Variants of a nanobody directed at a hypothetical protein from Lactobacillales

The target is a hypothetical protein from Lactobacillales, or possibly one domain of it: MFVIKKDLMKLGFSSWQAMMLVKQAKAKLASQGLTWYESKGLGRVPLETVEEILGVKIDEADLMGEEVVEHA

The starting nanobody (VHH), numbered sequentially like the target, is: EVQLVESGGGVVQPGGSLRLSCAASGFTLSDYDMYWYRQAAGIERELIASILYTNAKLYVDSVKGRFTISRDNSENTMYLQMNSLRAEDTGLYYCAKDRGRDVNVLFGLPENLGVWGQGTLVTVSS

Predicted structure:
Amino acid sequence: MFVIKKDLMKLGFSSWQAMMLVKQAKAKLASQGLTWYESKGLGRVPLETVEEILGVKIDEADLMGEEVVEHA
Amino acid sequence: EVQLVESGGGVVQPGGSLRLSCAASGFTLSDYDMYWYRQAAGIERELIASILYTNAKLYVDSVKGRFTISRDNSENTMYLQMNSLRAEDTGLYYCAKDRGRDVNVLFGLPENLGVWGQGTLVTVSS
């Protein structure tokens, strides 16, 4: 599953946190030999890489927007 | 005055269950990202789980599938349901409150959290 900054913000991360997570994920993947992640235009990163950076697992259901009712 | 009070710790056999509570006062719990940490003897506090203000739930890999974080906004209380407990889950469990959304800080670093509870002791003993 892949995510962008907007998905991470919807989950609850601040704009700054979401930006930093995407940046860190791209850097991690580039260092592993996936050099297309050095592209400034690429904002889509694997969820697994974001989870590795955070040290936590993210429930994919939370990314699919099923939590709308919880704002009530 | 902002306060967090943990409760529900105790002694349990491996494979058992406990439910921890974190009662919040002085602020609306659902407006902030909230965290559970634990501290075993001789080790730094470690993140266990977080519930973000959106109700998104994050878990470290070692507890994913065994622990469930939740909250009851009408009681201003966060919970940690701990199932399938193991000896390595023994420790002092703390809840913590995020400082606020206006601060540019990395996620989950204990030095960046604003308010902590006193802790509740969980002992998993065979």

All structures and outcomes described here are computed, and none has been measured experimentally.

The first step takes the starting design as the baseline and changes Y to D at position 59, in CDR2, where the tyrosine forms a backbone-to-backbone hydrogen bond with target K57. Predicted binding is greatly reduced, and no reliable complex emerges. Aspartate has the same backbone groups, so the ring may matter by holding this segment in place.

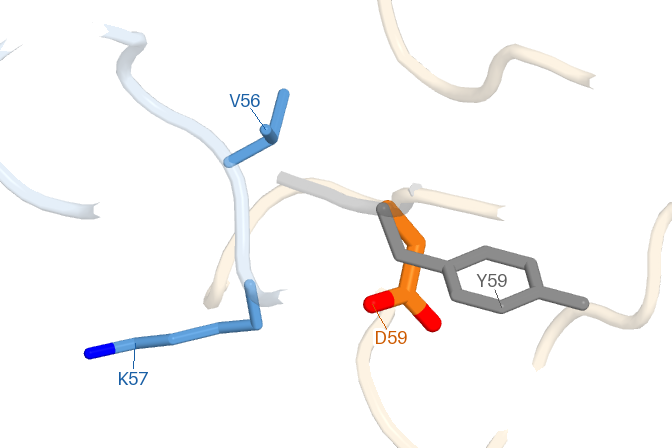
Y to D at position 59, overlaid on the baseline pose near target V56 and K57, with the old side chain gray, the new one orange and target residues blue. Throughout, dashed lines are the polar contacts of just the one model drawn; the text goes by what most predictions agree on, which may be fewer bonds.

The second step changes F to I at position 107, a CDR3 residue resting against target F13 and L54. The mutation is computed to be highly unfavorable, and the nanobody cannot be placed with confidence. The smaller, branched isoleucine probably covers this hydrophobic patch less well than a flat ring.

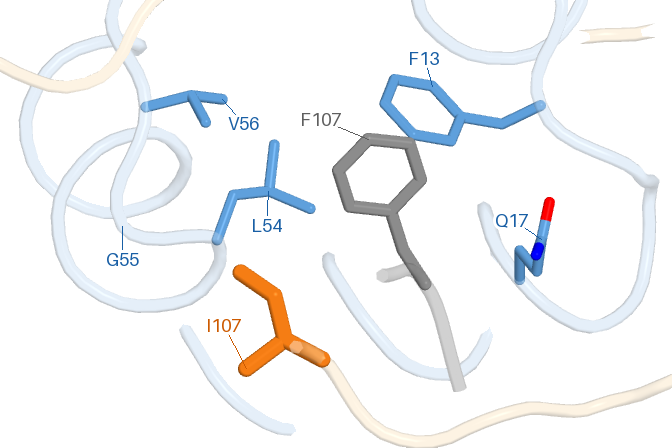
F to I at position 107, overlaid on the baseline pose, with target F13, Q17, L54, G55 and V56.

Also in CDR3, the third step changes N to Y at position 104, where asparagine lies against target W16. Predicted binding is much weaker, with no dependable pose. Although tyrosine can stack on tryptophan in principle, the loop may lack room for it here.

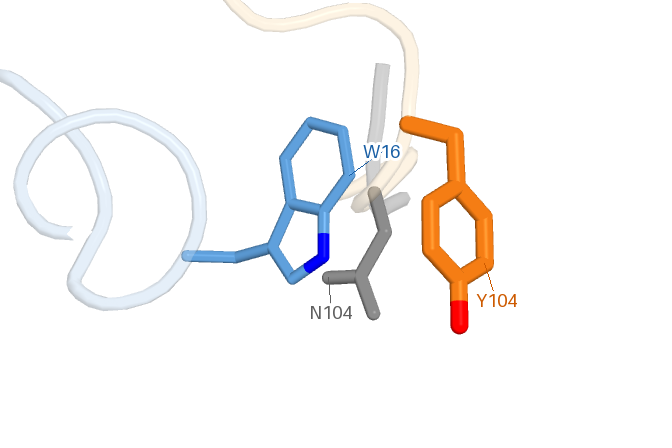
N to Y at position 104, overlaid on the baseline pose beside target W16.

The fourth step changes K to W at position 57 of the binder, whose CDR2 backbone hydrogen bonds to target D62. This variant is far inferior by the score, and its placement is uncertain. A likely cause is the exchange of a flexible, positive side chain for a bulky, neutral one beside an acidic stretch of the target.

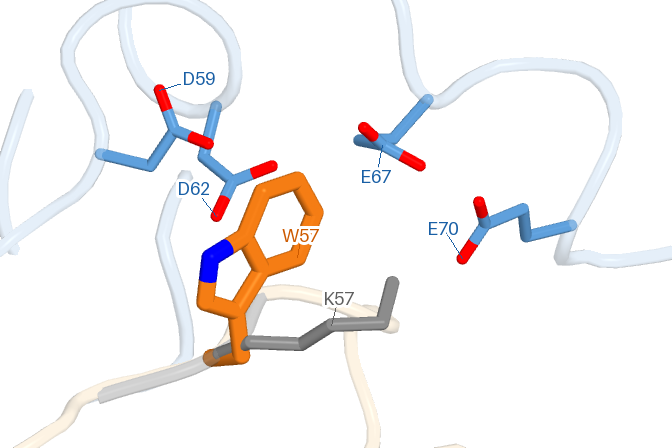
K to W at position 57, overlaid on the baseline pose, with target D59, D62, E67 and E70.

In the fifth step the mutation is Y to D at position 53, a CDR2 residue in contact with target G12. Predicted binding is sharply reduced, and no convincing arrangement is found. Glycine leaves its backbone exposed, a surface that a ring plausibly covers better than a short, charged group.

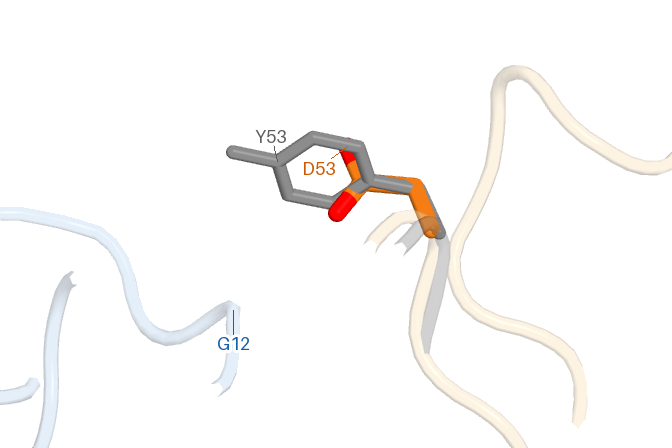
Y to D at position 53, overlaid on the baseline pose beside target G12.

The sixth step changes L to I at position 106, where the CDR3 leucine leans on target W16. Predicted binding is essentially unchanged, so the starting design remains the baseline. Isoleucine only grazes target W16 and Q17, which suggests that the leucine's closer contact contributes little.

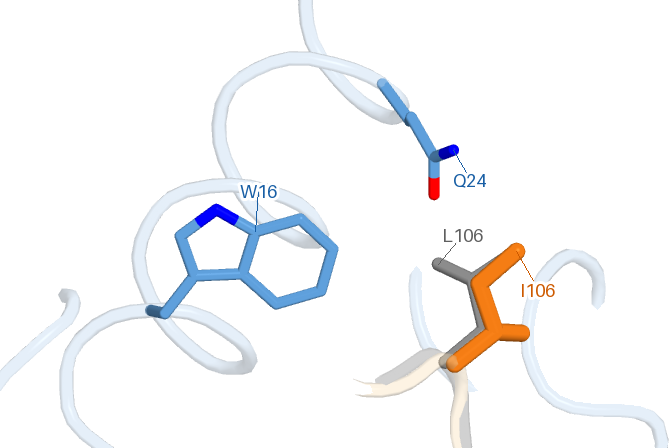
L to I at position 106, with target W16 and Q24.

The seventh step changes K to R at position 57, the binder lysine whose backbone bonds to target D62. Predicted binding is improved, and this variant becomes the baseline. Arginine keeps that bond, forms salt bridges with target D59 and D62, and both lies against D59 and hydrogen bonds with it backbone to backbone. Binder A56 loses its contact with target D62. The broad, positive guanidinium group seems to reach the two carboxylates as lysine does not.

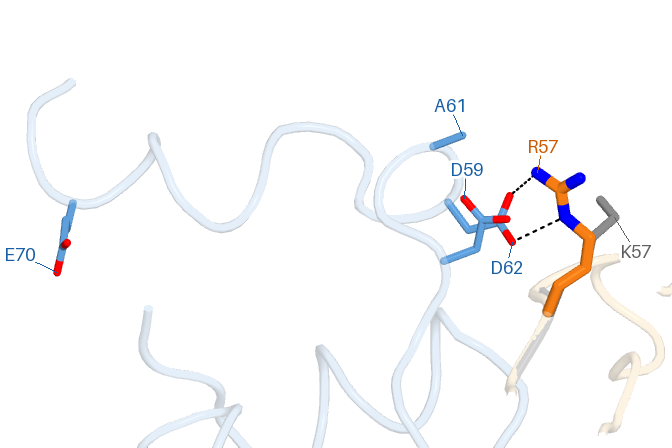
K to R at position 57, with target D59, A61, D62 and E70.

With R57 in place, the eighth step changes T to W at position 54. This CDR2 threonine touches target L11 and hydrogen bonds to its backbone. The change is computed to be strongly unfavorable and yields no trustworthy pose. Tryptophan removes the hydroxyl and adds much bulk, either of which could disrupt a close fit.

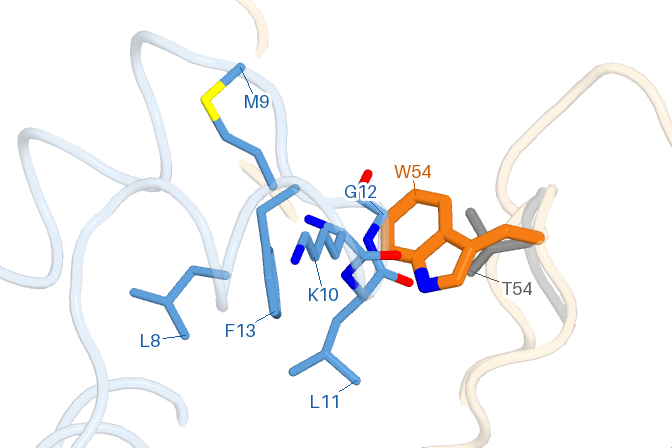
T to W at position 54, overlaid on the baseline pose, with target residues L8 through F13.

The ninth step changes T to Y at position 54, replacing the same partner of target L11. Predicted binding is again far weaker, and the binding mode is unresolved. A hydroxyl alone appears insufficient, presumably because tyrosine carries it too far out to reproduce the threonine's bond.

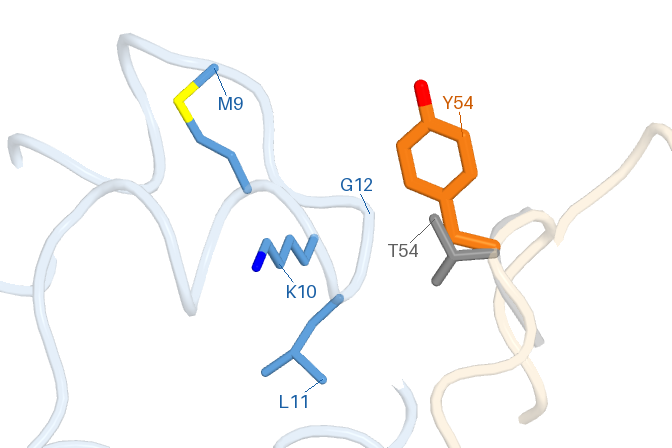
T to Y at position 54, with target M9, K10, L11 and G12.

The tenth step repeats N to Y at position 104, next to target W16, now on the baseline containing R57. The result is markedly inferior by the score, once more without a reliable complex. The gain in CDR2 does not appear to offset this disturbance of CDR3.

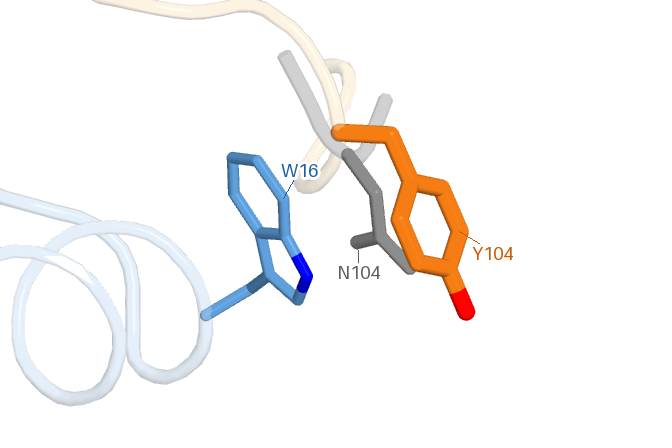
N to Y at position 104, beside target W16.

The eleventh step changes V to W at position 105, where the CDR3 backbone hydrogen bonds to target Q17. Predicted binding is reduced, and valine stays. Tryptophan loses that bond and only brushes target W16 and Q17. Binder F107 gains a contact with target V56, but binder L106 parts from target W16, suggesting that the large indole displaces the loop.

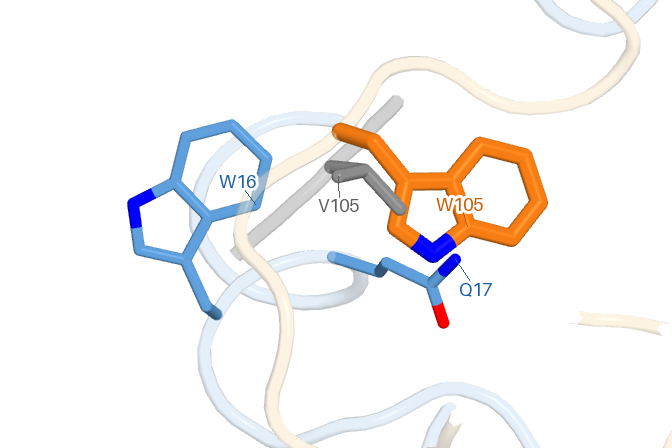
V to W at position 105, with target W16 and Q17.

In the twelfth step the mutation is L to P at position 106, where leucine touches target W16. It is computed to be favorable, and P106 joins R57 in the baseline. Proline touches the same tryptophan, so the contacts do not explain the gain. Its ring may restrain the loop in a suitable shape, which neither leucine nor isoleucine would do.

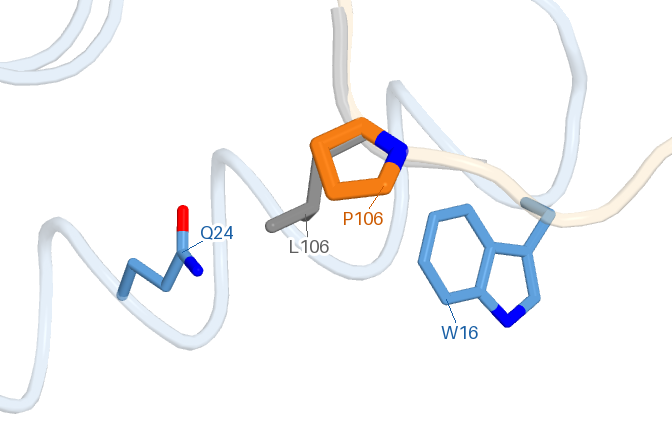
L to P at position 106, with target W16 and Q24.

The thirteenth step changes R to S at position 57, where arginine pairs with target D59 and D62. Predicted binding is greatly reduced, leaving no credible pose. Serine is short and uncharged, and loss of the salt bridges is the probable cause.

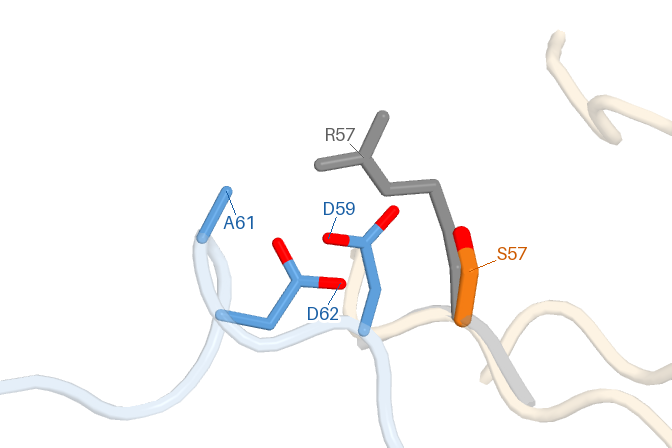
R to S at position 57, overlaid on the baseline pose, with target D59, A61 and D62.

The fourteenth step changes R to K at position 57, facing the same two target aspartates. The variant is inferior by the score, and arginine is retained. Lysine keeps only the backbone bond to target D62. Binder A56 regains its contact with that residue, while binder L52 loses target F13 and framework K64 loses a salt bridge to target E60. The penalty is milder than for serine, suggesting that positive charge helps and that arginine's geometry adds to it.

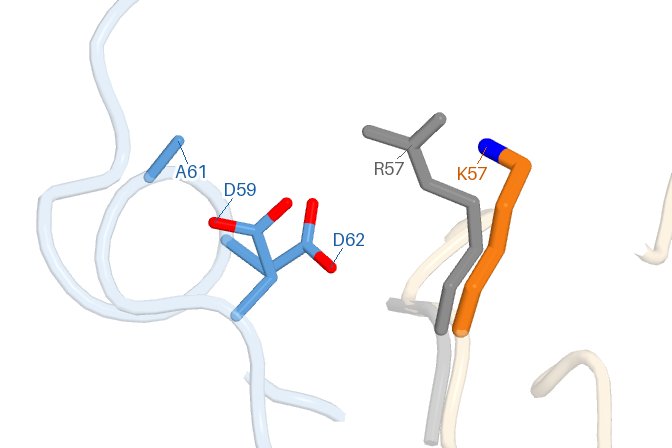
R to K at position 57, with target D59, A61 and D62.

The fifteenth step changes V to Y at position 105, whose backbone bonds to target Q17. Predicted binding is stronger, and Y105 enters the baseline. The bond persists, and binder V103 now contacts target Q17 and forms a backbone hydrogen bond to target S14, although binder R101 loses its bond to the backbone of target G12. The benefit may be indirect, with tyrosine settling the loop against the target where the larger tryptophan disturbs it.

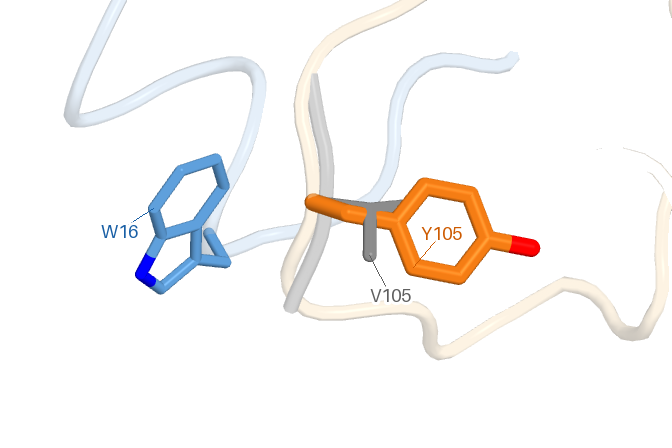
V to Y at position 105, beside target W16.

The sixteenth step changes N to I at position 104, where asparagine rests on target W16. This is computed to be very unfavorable, and the baseline stands. Isoleucine makes only marginal contact with the tryptophan, and binder V103 loses its interactions with target S14 and Q17. Taken with the tyrosine results, this suggests that the loop depends on a small, polar residue here.

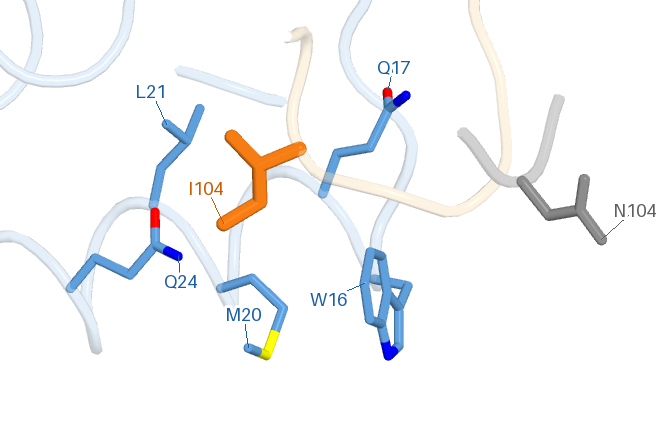
N to I at position 104, with the baseline binder overlaid on the new pose near target W16, Q17, M20, L21 and Q24.

The best design overall comes from the fifteenth step and carries K to R at position 57, V to Y at position 105 and L to P at position 106. Its predicted binding is much stronger than that of the starting design, and its interface is modelled with moderate confidence. Its sequence is: EVQLVESGGGVVQPGGSLRLSCAASGFTLSDYDMYWYRQAAGIERELIASILYTNARLYVDSVKGRFTISRDNSENTMYLQMNSLRAEDTGLYYCAKDRGRDVNYPFGLPENLGVWGQGTLVTVSS

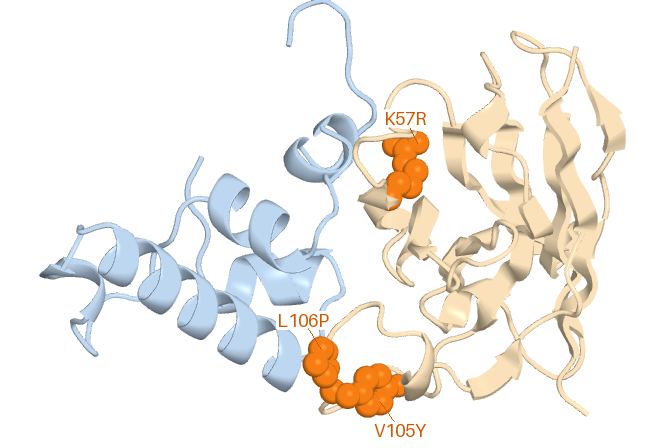
The whole final complex, with the target pale blue, the binder pale orange and the side chains that differ from the start as orange spheres.

The predictions favor a binder that engages this target through both CDR2 and CDR3. In CDR2 they favor arginine at position 57, facing target D59 and D62, the small hydrogen-bonding threonine at 54, against target L11, and tyrosines at 53 and 59, beside target G12 and K57 respectively. Binder L52, A56 and L58 and framework D61 and K64 also contact the target, but their preferences are untested.

In CDR3 they favor an aromatic ring at position 107, on target F13 and L54, and asparagine at 104 and proline at 106, both against target W16. Tyrosine is preferred at 105, where it preserves the backbone bond to target Q17 and accompanies new contacts from binder V103. They disfavor aspartate at 53 or 59, large aromatics at 54, uncharged serine or tryptophan at 57, tyrosine or isoleucine at 104, tryptophan at 105 and isoleucine at 107. In this series, a larger side chain improves predicted binding only where the existing backbone hydrogen bond at that position survives.